Exploring a minibinder for the phosphocarrier protein HPr

The target is the phosphocarrier protein HPr from Microbacteriaceae.

Target sequence: MTRASQTVVVVNPSGLHARPATELSRLAGSLESSVQIAARGRSVNGASVLGVMSLGIGRGDEIEVTCDGPTADIDLDTLITAVESGLGESLS

Starting binder: DNFDEFLDEILRPFKKLRRYYESEDIDIEEAERVYNEIEDMIEEGLKESEDDEDKEILKMIKKEAKRFFKKIKERHQ

In silico complex, binder last:
């Protein structure tokens, strides 16, 4: 399997603002797969901090994460888990 | 947060660069001017920042902006 995709809801109180967007992009850039993040009819390179921020994702918004590569399933799970955990931010 | 606000300020010229990339009719001189504005803002942030993580984020964004401007030039040559 070389491509995997899943939607996930962003839980960060201020959405994918600068710091969680950076953490998502740093993680995506560290993975074997190429990563796309889609929302609002647009798709951006997940390893692009400014690209991810430009999507304008707020709390409760859904994004689609797509991984393409030999380890796509594992990489997708890593990203989904990170998003669900708040990307290093305190959740409440 | 002051750092979040600072990065939001960079997002505006970055969105302008993206529009140039997506456009068939691009003013390369204007695109370079916008890119240089982004570079200047990043360098000021690096100079003022006392947080190592914030500096690493700025360095990451600096590389990203440079690669994106290179893509703009390649697409329109």
């Amino acid at each position: 399997m070389t491509r995997a995709s899943q939607t996930v809801v962003v839980v960060n109180p201020s959405g994918l603002h600068a710091r969680p967007a950076t953490e998502l992009s740093r993680l995506a850039g560290s993975l074997e797969s190429s990563v796309q993040i889609a929302a609002r009819g647009r798709s951006v390179n997940g390893a692009s901090v400014l690209g991810v921020m430009s999507l304008g994702i707020g709390r409760g918004d859904e994004i689609e994460v797509t991984c393409d590569g030999p380890t796509a399933d594992i990489d997708l799970d890593t990203l989904i888990t990170a998003v669900e955990s708040g990307l290093g931010e305190s959740l409440s | 947060d002051n750092f979040d606000e600072f990065l939001d300020e960079i997002l505006r010229p970055f969105k302008k660069l993206r529009r140039y990339y997506e456009s068939e009719d691009i003013d390369i001189e204007e695109a370079e001017r916008v890119y240089n504005e982004i570079e200047d803002m990043i360098e000021e942030g690096l100079k003022e920042s006392e947080d190592d993580e914030d500096k690493e984020i700025l360095k990451m964004i600096k590389k990203e902006a440079k690669r994106f401007f290179k893509k703009i030039k390649e697409r329109h040559q």

Every structure and outcome here is a computer prediction, with nothing measured at the bench.

What does K to H at position 15 of the binder do?

Prediction: The variant scores about level with the start, which remains the running best. Histidine, like lysine, rests against target S54 from the binder's first helix.

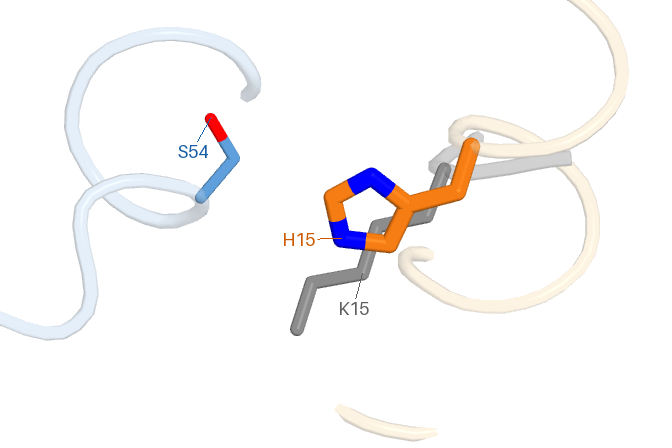
K to H at position 15 beside target S54, with the old side chain gray, the new one orange and target residues blue. The close-ups each come from a single predicted structure, whose polar contacts are dashed; the text counts only contacts that most of the models share.

How does I to V at position 61, in the third helix, fare?

Prediction: The score hardly moves, and I61 stays. Valine is one carbon smaller but still reaches the target's hydrophobic V49 and L50.

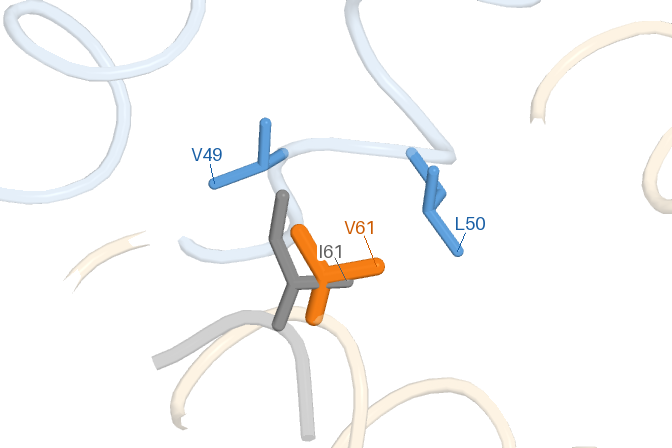
I to V at position 61, with target V49 and L50.

What about L to A at position 7, in the first helix?

Prediction: This variant scores above the start and becomes the running best. Leucine sits against target A18, whereas alanine only grazes A18 and M53. A smaller side chain may let the helix settle more comfortably, though the contacts alone do not explain the gain.

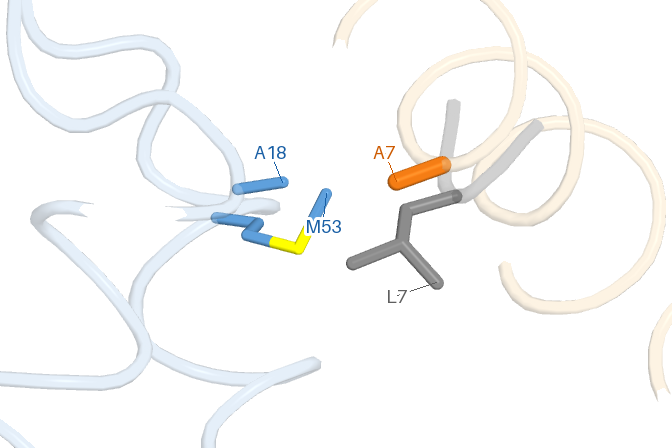
L to A at position 7, with target A18 and M53.

With A7 in place, what does K to R at position 15 do?

Prediction: Affinity is expected to stay about the same, so K15 remains. Arginine preserves the positive charge but only brushes target S54.

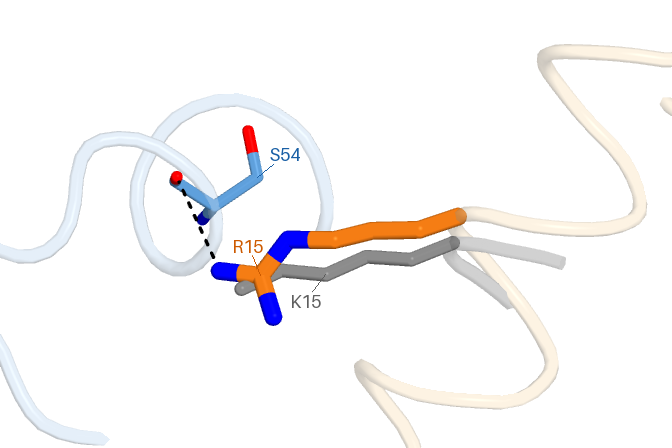
K to R at position 15, with target S54.

What follows from E to D at position 64, in the third helix?

Prediction: The change is expected to enhance affinity and is kept. Aspartate gives up a hydrogen bond to target S48 but still lies against it, retains hydrogen bonds to the backbone of V49 and L50, and adds packing with L50. Backbone NH groups at the start of a helix welcome a carboxylate, and the shorter side chain may draw the proteins closer. Elsewhere, target R42 gains packing from binder R18 and a salt bridge with binder E22.

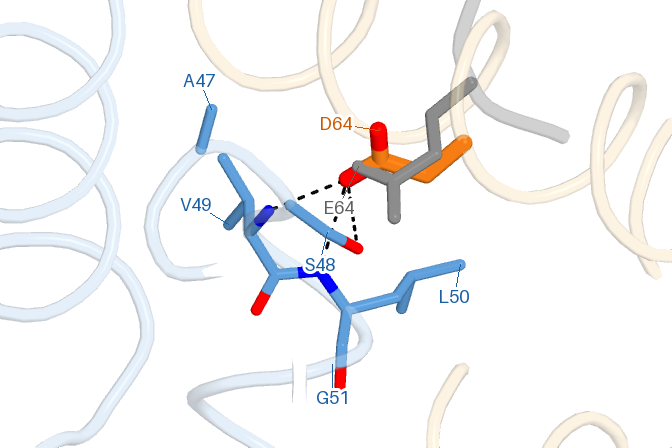
E to D at position 64, with target A47 through G51.

How do L to A at position 11 and D to N at position 64 fare together?

Prediction: The variant scores far below the running best and is dropped. In the first helix, A11 keeps leucine's contact with target M53 but loses S54. Neutral N64 bonds to the backbone of target V49 but no longer to that of L50. New contacts from binder D8 to target H17 and A18 do not compensate, and neither change can be blamed alone.

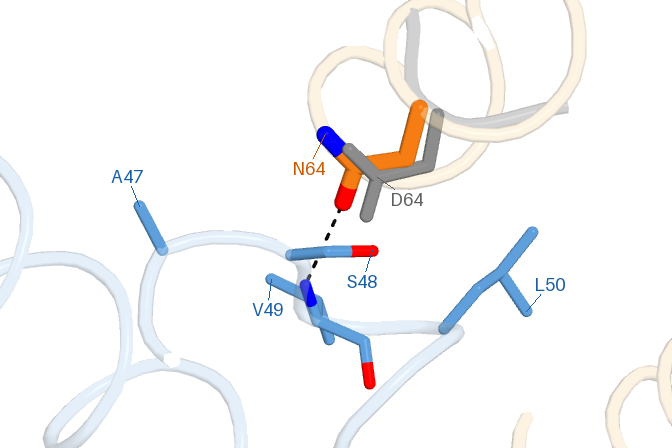
D to N at position 64, with target A47 through L50.

What does K to R at position 15 do now that the binder has D64?

Prediction: This time it is superior by the score and joins the running best. Lysine only skims target S54 here, while arginine hydrogen-bonds to its backbone. The same change was neutral earlier, suggesting that D64 shifts the fit enough to bring this bond within reach.

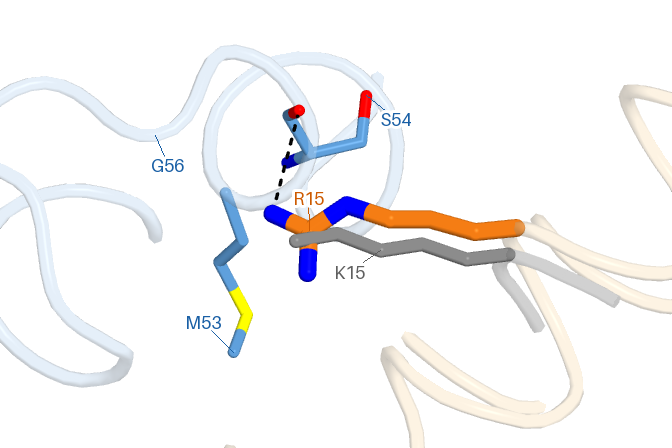
K to R at position 15, with target M53, S54 and G56.

What happens with L to W at position 11?

Prediction: The change is expected to reduce affinity sharply, so L11 stays. Tryptophan still meets target M53 and S54, but binder R15 loses its backbone bond, and binder E22 and E53 lose their salt bridges to target R42 and R26. The bulky ring probably pushes the surrounding interface out of alignment.

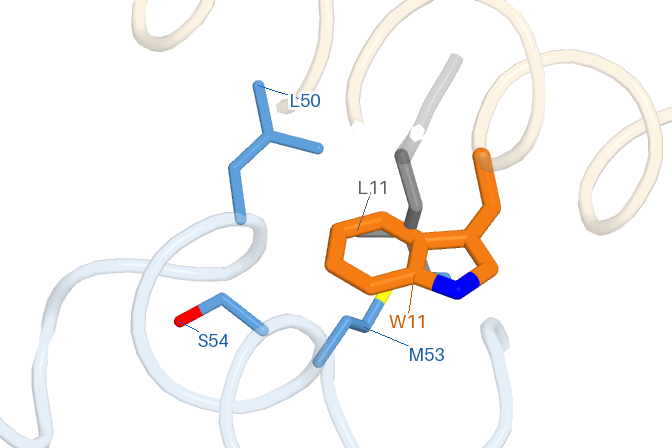
L to W at position 11, with target L50, M53 and S54.

How does E to G at position 53, in the third helix, compare?

Prediction: It is inferior by the score and is set aside. Glutamate forms a salt bridge with target R26, while glycine makes no lasting contact. Both the lost charge pair and glycine's tendency to loosen helices could contribute.

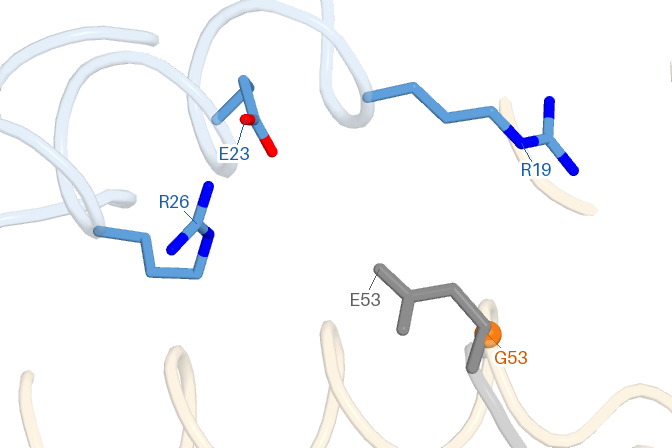
E to G at position 53, with target R19, E23 and R26.

What about R to K at position 18, in the first helix?

Prediction: The variant scores below the running best, which keeps R18. Arginine lies against target R42 despite their like charges and hydrogen-bonds to target S54. Lysine remains near that positive charge with neither contact, perhaps for want of arginine's broad, flat tip. Binder F14 also loses touch with S54, and binder E22 loses its bridge to R42.

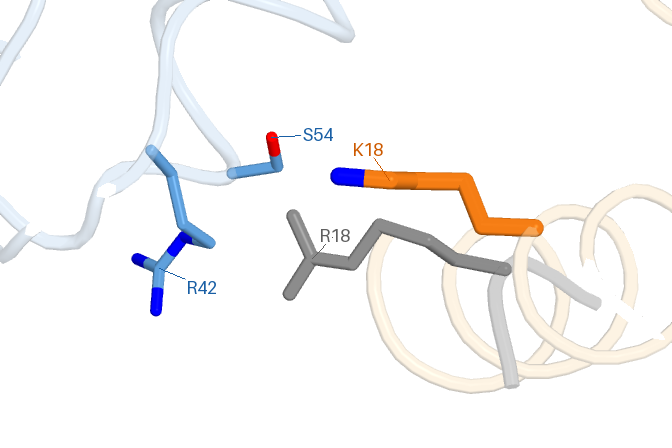
R to K at position 18, with target R42 and S54.

What comes of pairing D to K at position 4 with I to M at position 61?

Prediction: The pair scores above the running best, and both changes carry forward. In the first helix, D4's hydrogen bond to target H17 and salt bridge with target R19 give way to K4 leaning against H17. M61 keeps contact with target V49 and L50 and also reaches M53. Fuller coverage of this hydrophobic patch may help, but no variant separates the two changes.

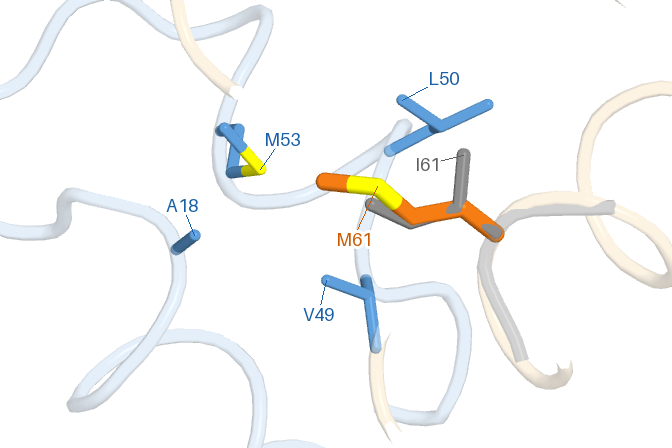
I to M at position 61, with target A18, V49, L50 and M53.

What does E to I at position 5, in the first helix, do?

Prediction: The score is essentially unchanged, and E5 stays. Neither side chain engages the target consistently, which probably explains the tie.

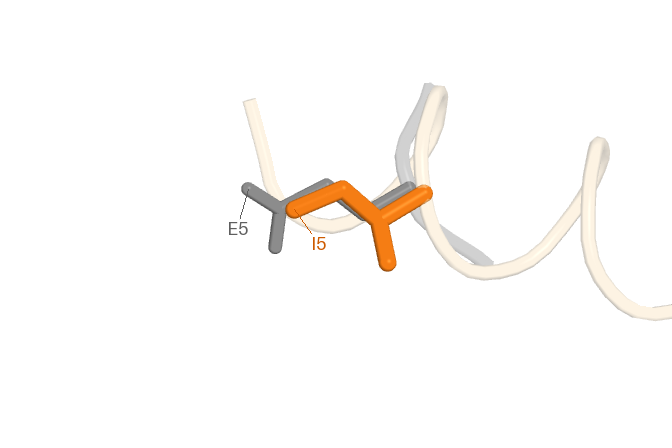
E to I at position 5, with no target residue near enough to draw.

How does F to L at position 3, in the same helix, fare?

Prediction: The change is expected to reduce affinity and is not kept. Leucine still contacts target R19 and adds A18, but binder K4 parts from target H17. An aromatic ring may suit R19's flat, charged group better.

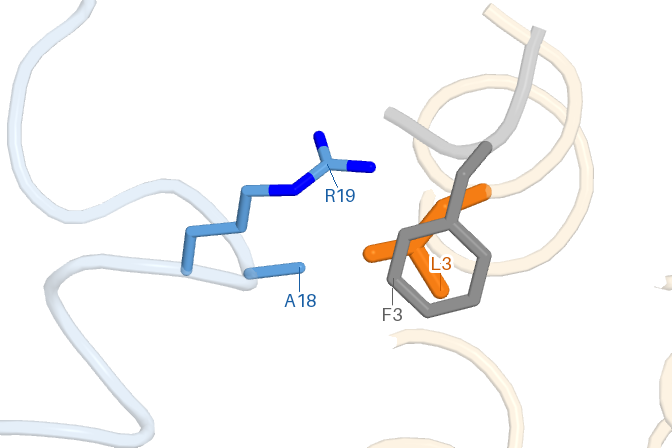
F to L at position 3, with target A18 and R19.

What happens with D to R at position 64?

Prediction: The variant is far inferior by the score, so D64 stays. The binder can no longer be placed reliably, leaving arginine's contacts unknown. A long, positive side chain presumably cannot replace aspartate in accepting hydrogen bonds from the backbone of target V49 and L50.

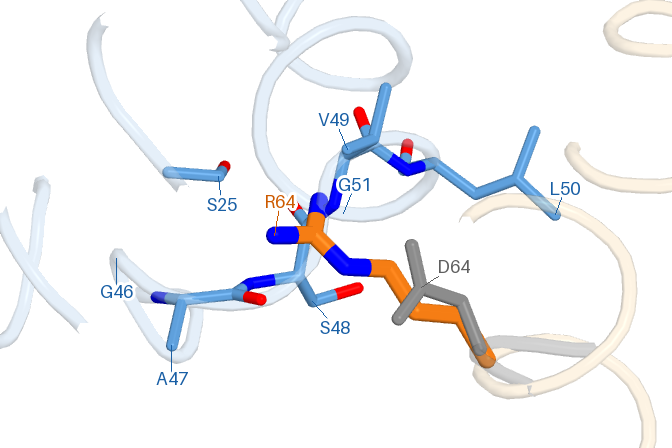
D to R at position 64, overlaid on the earlier pose, with target S25 and G46 through G51.

What about F to L at position 14 together with D to Y at position 54?

Prediction: This pair scores far below the running best and is discarded. F14, in the first helix, covers target L50 and S54, and D54, in the third, forms a salt bridge with target R19. The variant's placement is too uncertain to read new contacts. Losing the ring, the charge or both could be responsible.

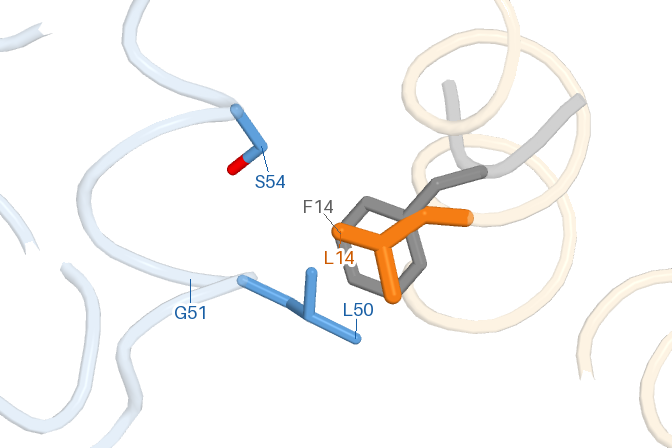
F to L at position 14, with target L50, G51 and S54.

What does A to R at position 7 do?

Prediction: It is expected to reduce affinity greatly, and A7 remains. Arginine presses against target A18 and M53, which alanine only grazes, while binder D1 and F3 lose target R19 and binder K4 loses target H17. Since alanine also scores above leucine, space here seems limited.

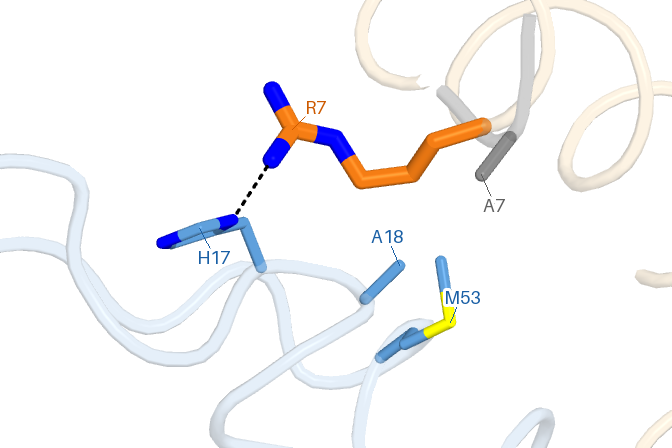
A to R at position 7, with target H17, A18 and M53.

The overall best design scores far above the start and has a confidently predicted interface. It carries D to K at position 4, L to A at position 7, K to R at position 15, I to M at position 61 and E to D at position 64.

Final binder: DNFKEFADEILRPFRKLRRYYESEDIDIEEAERVYNEIEDMIEEGLKESEDDEDKEILKMMKKDAKRFFKKIKERHQ

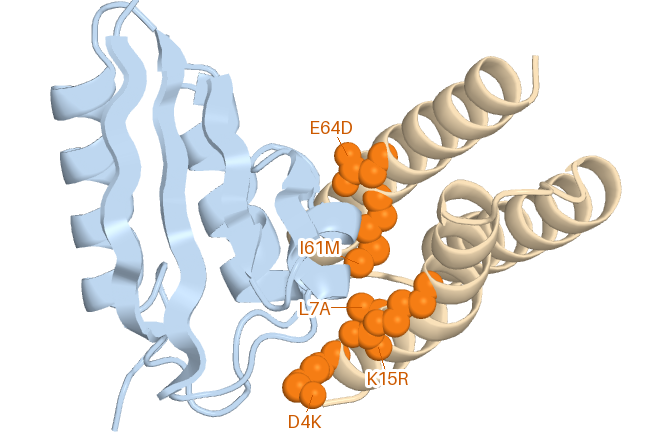
The final complex, with the target pale blue, the binder pale orange and side chains changed from the start as orange spheres.

The predictions favor a binder that covers target V49, L50, M53 and S54 with hydrophobic side chains, here L11, F14 and M61, while binder I57 and M60 lie along the target helix bearing T22. They favor a small residue at binder position 7 and a short carboxylate at position 64 to meet the target backbone.

Around this core, they favor binder arginines at positions 15 and 18 that hydrogen-bond to target S54, and an aromatic ring at position 3 against target R19. Binder acids pair with target arginines: D1 and D54 with R19, E53 with R26, and E22 with R42. Binder K4 and M61 are supported only as a pair.

They disfavor bulk at binder position 7, tryptophan at 11, glycine at 53 and arginine at 64, as well as the paired changes tried at 11 and 64 and at 14 and 54. Even mild swaps, such as leucine at 3 or lysine at 18, can cost contacts elsewhere, so each change is best judged across the whole interface.